Scientist: Which surface of the target does this nanobody cover? We have a cytoplasmic protein from Myxococcia, possibly just one domain of it.

Target: MTRKMLFLVFTDEACRQNHALLYATDLRSKGHDVKVILEGAATGSFRLLDDKESMFSRLFARAKDMGIIAGACKRASGGCATGREDRNVADIVEREGVQMLSDLEGHAGIEAFVRDGYEVVVF

Starting nanobody: QVQLQESGGGLVQPGGSLRLSCAASGDTSGMVEVGWYRQSPGKQRELVATIFPYLAENHVYSVKGRFTISRENAKNAWYLQMNSLKPEDTGVYYCHAFLWTDRTSWGQGTQVTVSS

Predicted starting complex, target first:
Amino acid sequence: MTRKMLFLVFTDEACRQNHALLYATDLRSKGHDVKVILEGAATGSFRLLDDKESMFSRLFARAKDMGIIAGACKRASGGCATGREDRNVADIVEREGVQMLSDLEGHAGIEAFVRDGYEVVVF
Amino acid sequence: QVQLQESGGGLVQPGGSLRLSCAASGDTSGMVEVGWYRQSPGKQRELVATIFPYLAENHVYSVKGRFTISRENAKNAWYLQMNSLKPEDTGVYYCHAFLWTDRTSWGQGTQVTVSS
């Protein structure tokens, strides 16, 4: 039985972020519908994409190839989660072609996923 | 620590085929991504093909359609099948493993020479 899963990744802790991508790619490769949204402090990890040898970069590239990356929270990518305005992350998100999600007052909303039957997992 | 050993390189004529093998030994747990890179004379080392061992076998990546990566989990080994070889494929081929510890392990390299 295939499942629909939405992973919300808030944590900036590297091991947990990498596990979220590991689980998402594993589940997708086994036929489940999996989407990942990076939110809050987790958006800071987009800076790691410049290091092609980081674990995050390798797993993220694979997840992106598999159609798993639904987007990044727009306000968080502009620095709101850190209390510091910083367009560097937002520029990387745009460069990578990752959708900026802003349908809930500038944040990524999840209602459409919930309505479509997605089970929500928070990291 | 993981140790990697390549085999299967050699001299082959254009249009020929070679199968490279990589055997992993030591602590082989935690290999996230494995694959092959190559270094042609005067160029930087470049990616050829990768596979993520935990994914289903049909989720492999290869830069060239003439090259196919596969794995044999029971032997901690992976392979690069190279078909329709061209002189531009000449170079040193390295097997590669990326570990959960954010460390990369490399083999010593095996020479592939495509020449008439």
């Amino acid at each position: 039985m295939t499942r629909k899963m939405l992973f919300l990744v808030f944590t900036d802790e590297a091991c947990r972020q990498n596990h979220a991508l590991l689980y998402a790619t594993d589940l997708r490769s086994k036929g489940h519908d999996v989407k990942v949204i990076l939110e809050g402090a987790a958006t800071g990890s987009f800076r790691l994409l410049d290091d092609k040898e980081s674990m995050f970069s390798r797993l993220f590239a694979r997840a992106k190839d598999m159609g798993i990356i639904a987007g990044a929270c727009k306000r968080a990518s502009g620095g709101c989660a850190t209390g510091r305005e910083d367009r560097n992350v937002a520029d990387i998100v745009e460069r990578e072609g990752v959708q900026m999600l802003s349908d809930l007052e500038g944040h990524a909303g999840i209602e459409a996923f919930v309505r479509d039957g997605y089970e929500v997992v928070v990291f | 620590q993981v140790q990697l050993q390549e085999s299967g390189g050699g001299l082959v004529q254009p249009g020929g085929s070679l199968r490279l093998s990589c055997a992993a030994s030591g602590d082989t747990s935690g290999m996230v991504e494995v694959g092959w890179y190559r270094q042609s004379p005067g160029k930087q080392r470049e990616l050829v093909a990768t596979i993520f061992p935990y994914l289903a076998e049909n989720h492999v990546y290869s830069v060239k359609g003439r090259f196919t990566i596969s794995r044999e989990n029971a032997k901690n080994a992976w392979y690069l099948q190279m078909n329709s070889l061209k002189p531009e494929d000449t170079g040193v081929y390295y097997c590669h493993a990326f570990l959960w510890t954010d460390r990369t392990s490399w083999g010593q390299g095996t020479q592939v020479t495509v020449s008439s």

Colleague: A mostly helical patch, where the target's hydrophobic L22, M55 and L59 lie among polar and charged residues such as T25, S29, R58 and R62. Numbering is sequential along each chain, without an antibody scheme. Every structure and change in binding here is computed rather than measured.

Scientist: Taking the starting design as the incumbent, what does F52W+Y54K do?

Colleague: The modelled interaction gets much weaker. In CDR2, F52 lies against the target's L59 and R62, while Y54 covers L22 and D26 and hydrogen-bonds to T25. The variant has no reliable pose, so I can't separate the bulkier ring from the new charge.

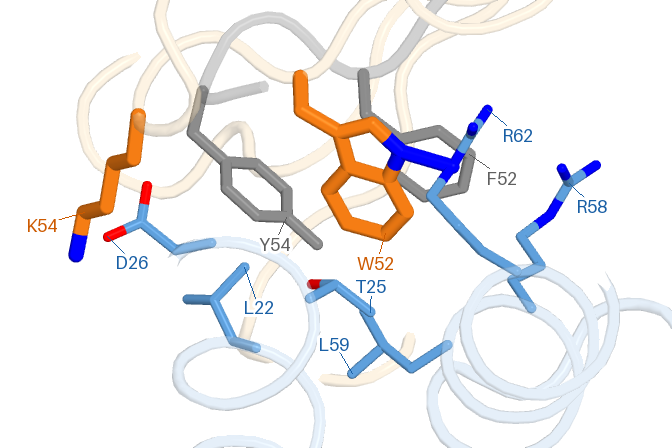
F52W+Y54K near target L22, T25, L59 and R62, with old side chains gray, new ones orange and target residues blue. In every panel, a dashed line is a polar contact in that particular model; the discussion ignores those that don't recur across predictions.

Scientist: And E33D+F52L?

Colleague: That is expected to reduce affinity sharply. E33, in CDR1, forms a salt bridge with the target's R58. Aspartate keeps the charge but may fall short, and leucine removes the ring at binder position 52. The binding geometry becomes uncertain.

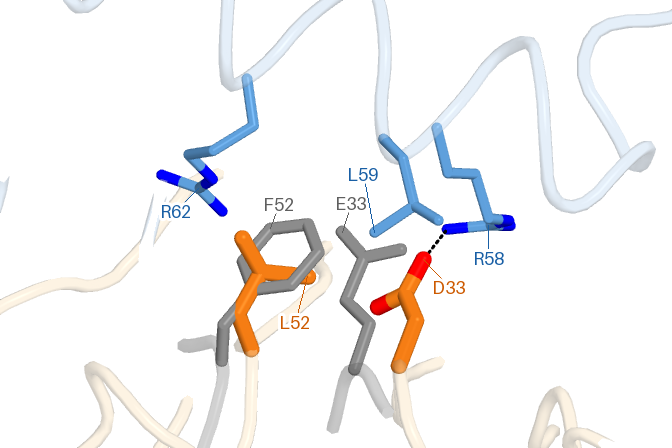
E33D+F52L beside target R58, L59 and R62.

Scientist: How does A56F+H59S fare?

Colleague: The modelled interaction weakens. In CDR2, A56 only grazes the target's S29, while H59 rests on S29 and M66. Crowding from phenylalanine or lost packing from serine could be responsible, but no dependable pose emerges.

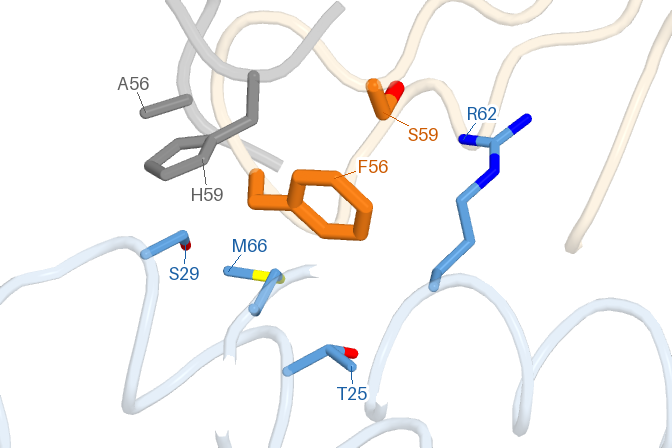
A56F+H59S near target S29, R62 and M66.

Scientist: What about E33D+L99T?

Colleague: A large reduction in affinity is expected, with no settled placement. L99, in CDR3, hardly reaches the target's M55. Both rounds with E33D do badly, which casts suspicion on shortening that acid without isolating it.

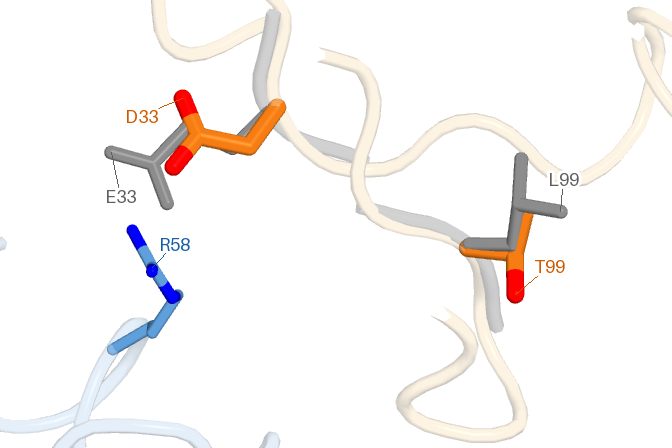
E33D+L99T laid onto the earlier design's pose, with target R58.

Scientist: What comes of F98L+T104H?

Colleague: The modelled interaction gets much stronger, making this the incumbent. In CDR3, F98 touched the target's E53, S54, M55 and R58; leucine keeps just the last two. T104 only brushed E53, whereas histidine packs against it and hydrogen-bonds to its backbone. The binder's R45 gains a salt bridge to E53, and D102 now packs on the target's M55, though V32 loses that contact. The pair may let this loop residue of the target settle more snugly, but neither replacement can claim the credit alone.

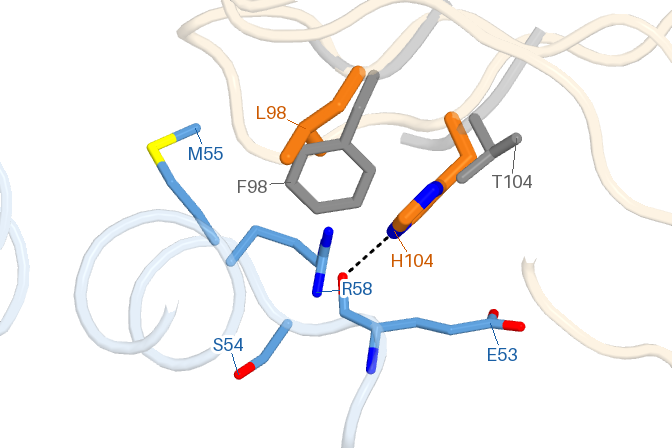
F98L+T104H with target E53, S54, M55 and R58.

Scientist: How about Y54A+L55Y?

Colleague: It is expected to reduce affinity greatly. Alanine removes the binder's Y54 ring and hydroxyl, while tyrosine needs more room where L55 nestles against the target's T25, S29 and R62. No trustworthy pose shows which matters more.

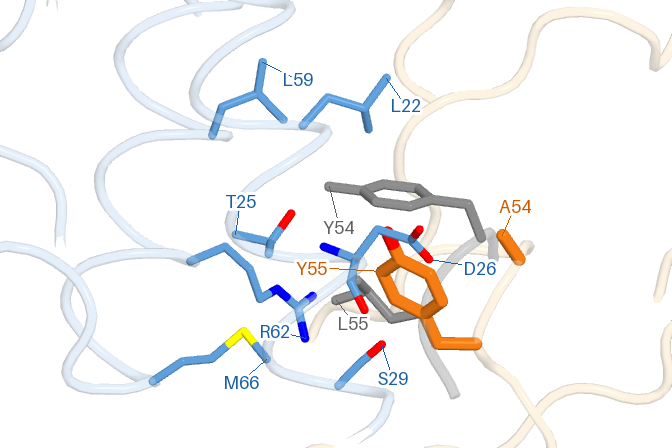
Y54A+L55Y near target L22, T25, S29 and R62.

Scientist: What does A56P do?

Colleague: The modelled interaction is essentially unchanged, so the incumbent stays. In it, A56 packs on the target's S29 and makes a backbone hydrogen bond there. Proline, which has no backbone NH, keeps the packing but loses the bond, and the binder's L55 also leaves S29. Those contacts seem dispensable.

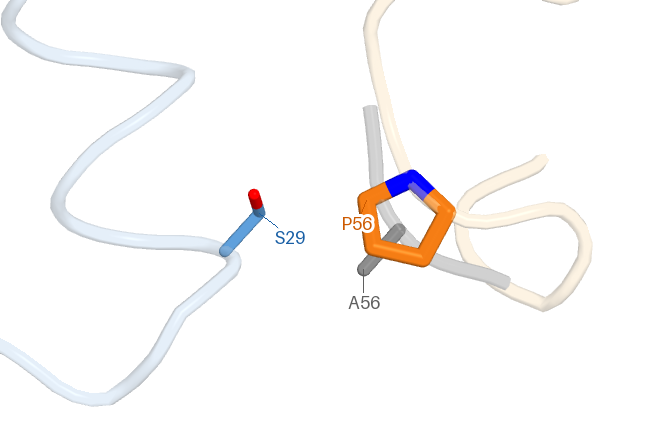
A56P beside target S29.

Scientist: And W100F?

Colleague: Expected affinity holds about level, and tryptophan is retained. Either ring at this CDR3 position lies against the target's L22, suggesting the smaller one supplies enough hydrophobic surface.

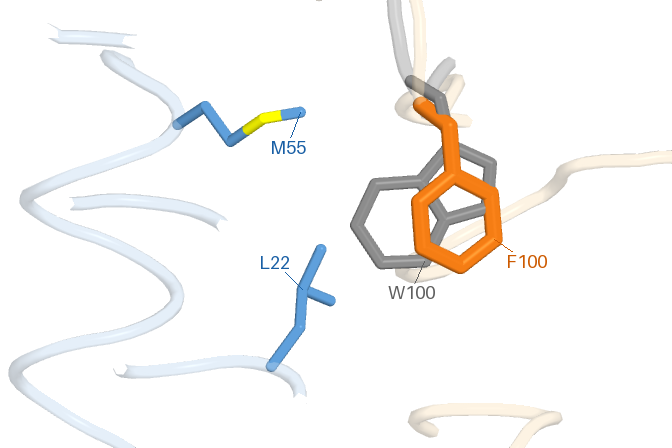
W100F near target L22 and M55.

Scientist: What happens with Y54F+L98T?

Colleague: The modelled interaction becomes far weaker. Phenylalanine lacks the hydroxyl for bonding to the target's T25, and threonine puts a short, polar group where leucine met M55 and R58. Either could hurt; the pose is too uncertain to tell.

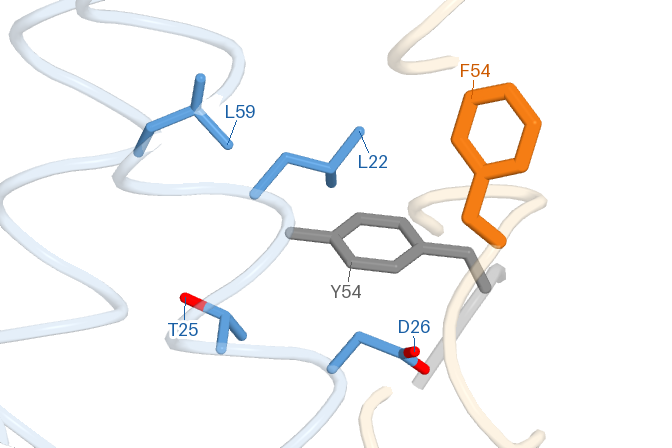
Y54F near target L22, T25, D26 and L59.

Scientist: How does L55I+L98V compare?

Colleague: Affinity is expected to fall steeply, and the nanobody has no convincing placement. Both replacements stay hydrophobic but branch closer to the backbone than leucine, so shape may matter at one or both sites.

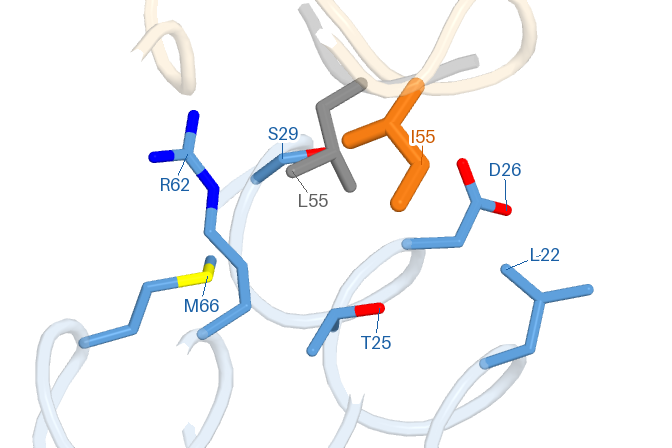
L55I near target T25, S29 and R62.

Scientist: What about F52M?

Colleague: It is expected to enhance affinity and becomes the incumbent. Methionine touches the target's L59 and R62, as phenylalanine did. Meanwhile the binder's T50 gains hydrogen bonds to R62, one involving backbone, and V32 returns to the target's M55. A slim, flexible side chain plausibly lets its neighbours settle closer.

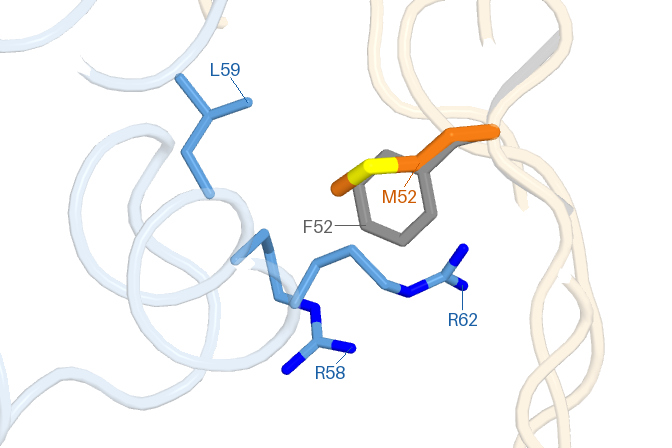
F52M with target R58, L59 and R62.

Scientist: And T50W+L99I?

Colleague: The modelled interaction gets much weaker. Tryptophan trades the hydrogen bonds between T50 and the target's R62 for packing, while isoleucine, like leucine, scarcely meets M55. The binder's E33 gains a salt bridge to R62 but stops packing on R58; R45 loses its bridge to E53, and M52 leaves L59. The bulky ring may be shifting the interface, though it isn't tested alone.

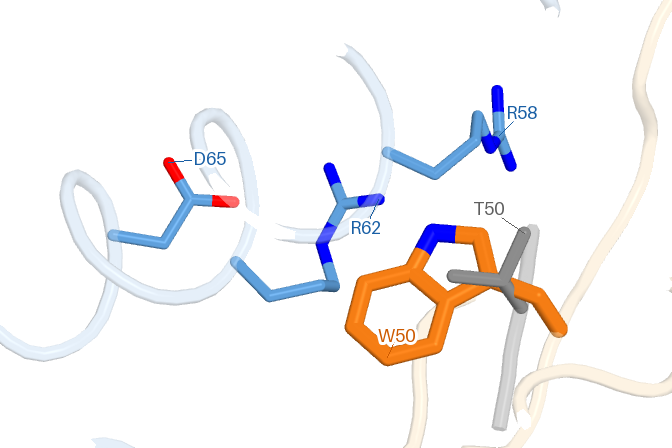
T50W near target R58, R62 and D65.

Scientist: What does D102G do?

Colleague: It is expected to reduce affinity substantially. In CDR3, aspartate hydrogen-bonds to the backbone of the target's M55, which glycine hardly reaches. Losing a side chain there probably costs an anchor and may loosen the loop.

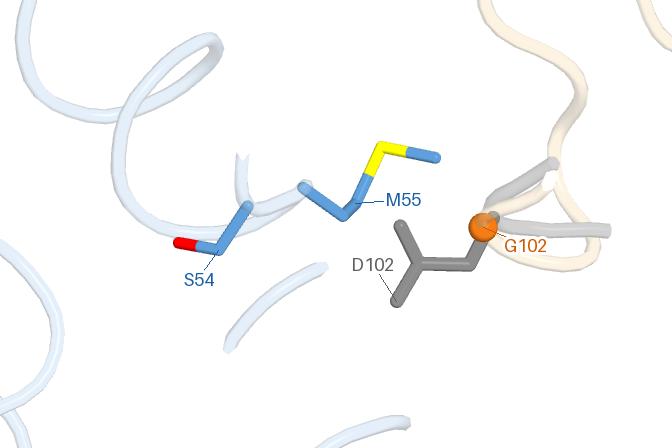
D102G beside target S54 and M55.

Scientist: How does L98Y fare?

Colleague: The modelled interaction is far weaker, with no credible pose. Tyrosine may be too large or polar for leucine's place against the target's M55 and R58. Phenylalanine did fit in the starting design, so rings aren't excluded outright.

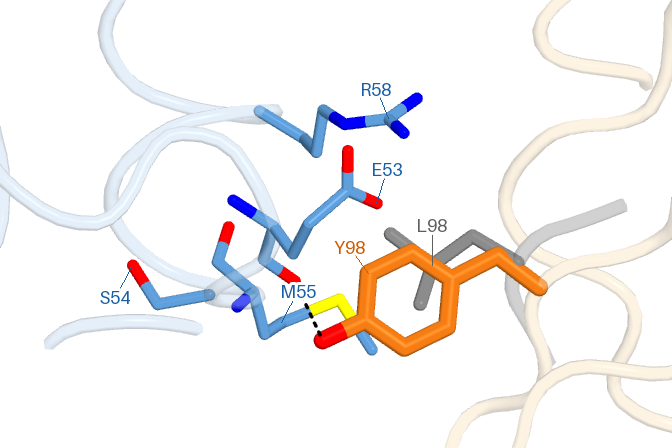
L98Y near target E53, S54, M55 and R58.

Scientist: What comes of L55F+H104G?

Colleague: A large drop in affinity is expected. Phenylalanine could crowd the target's T25, S29 and R62, and glycine removes the histidine that holds E53. With the docking unresolved, both remain suspects.

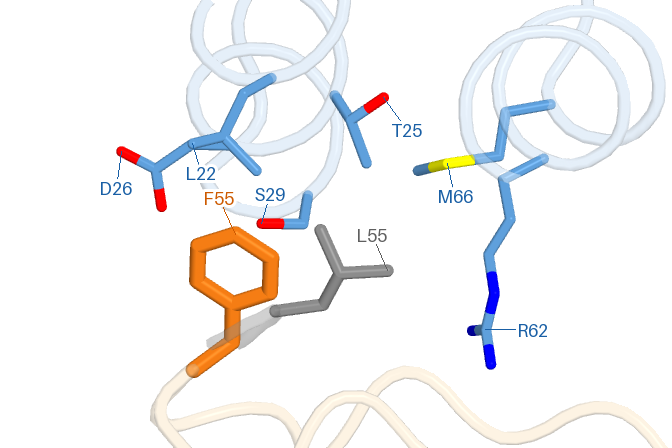
L55F near target T25, S29 and R62.

Scientist: And E33K+L98H?

Colleague: The modelled interaction weakens greatly, leaving no well-defined pose. Lysine would put a positive charge opposite the target's R58 in place of a salt bridge, and histidine brings polarity beside M55. Repulsion is a plausible contributor.

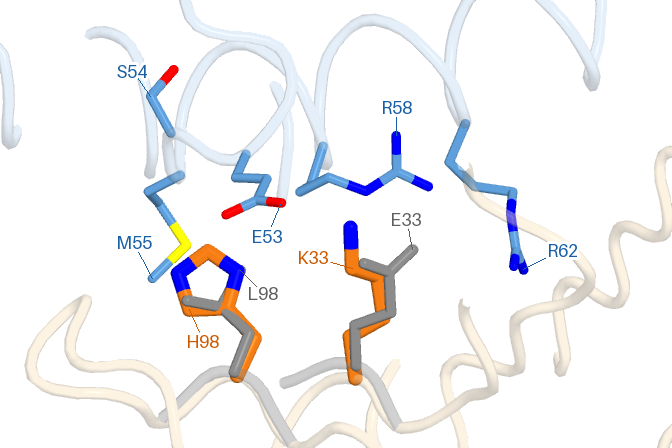
E33K+L98H laid onto the earlier design's pose, with target M55, R58 and R62.

Scientist: How about Y54R+L55S?

Colleague: That is expected to reduce affinity markedly. Arginine finds no lasting partner, even though tyrosine lay against the target's acidic D26, and serine only skims S29. The binder's E33 gains a salt bridge to R62 and T50 a hydrogen bond to R58, but T50's backbone bond to R62 goes, along with packing by V32 and M52. The new polar contacts apparently can't repay these losses.

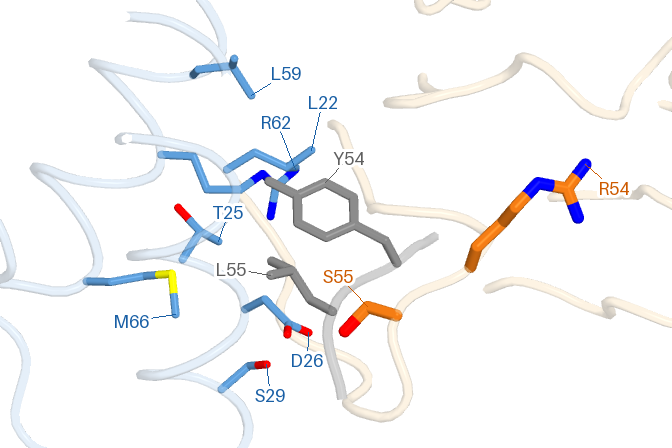
Y54R+L55S near target L22, T25, D26 and S29.

Scientist: What happens with V32F+D102E?

Colleague: The modelled interaction gets stronger, and this pair is carried forward. In CDR1, valine touched the target's M55; phenylalanine reaches L59 too, as the binder's M52 gives up that contact. Glutamate packs against M55 instead of hydrogen-bonding to its backbone, so that bond isn't indispensable in this combination. Fuller coverage of the hydrophobic patch may explain the gain, but the replacements aren't separated.

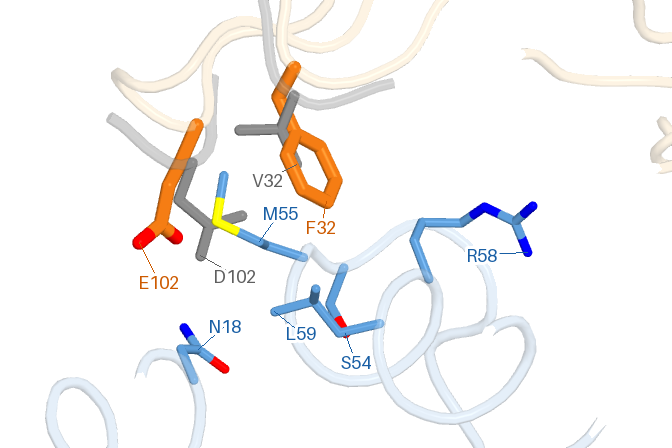
V32F+D102E with target S54, M55, R58 and L59.

Scientist: Which design comes out best overall?

Colleague: The one carrying V32F+F52M+F98L+D102E+T104H. Its interface is confidently modelled, and its predicted binding is much stronger than at the start.

Final nanobody: QVQLQESGGGLVQPGGSLRLSCAASGDTSGMFEVGWYRQSPGKQRELVATIMPYLAENHVYSVKGRFTISRENAKNAWYLQMNSLKPEDTGVYYCHALLWTERHSWGQGTQVTVSS

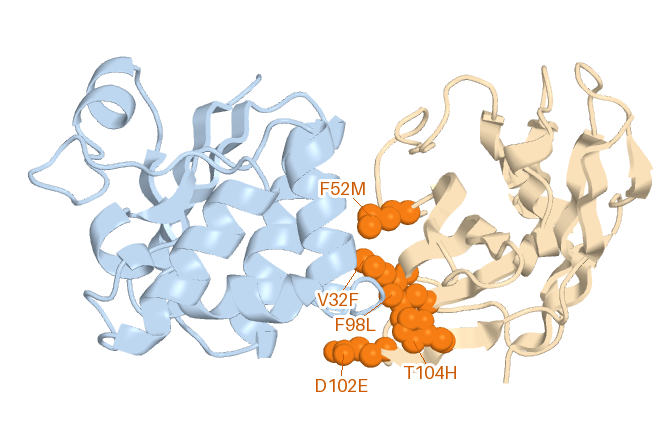
The whole final complex, with the target pale blue, the binder pale orange and side chains that differ from the start as orange spheres.

Scientist: So what does this target want from a binder?

Colleague: The predictions favor nonpolar cover for the target's M55 and L59, supplied by the binder's F32 and L98, with a side chain at 102 that reaches M55. For the target's arginines, they favor glutamate at binder position 33 opposite R58, and a small hydrogen-bonding T50 and flexible M52 against R62. The target's E53 is held by H104 and framework R45, with Y37 and W106 alongside. Along the target's L22 to S29 stretch, they favor keeping the binder's Y54, L55 and H59, with either tryptophan or phenylalanine at 100.

They disfavor glycine at binder position 102 and tyrosine at 98. With less certainty, since these replacements come in pairs, they also argue against shortening or reversing the acid at 33, adding bulk at 50, and swapping out the tyrosine at 54 or the leucine at 55.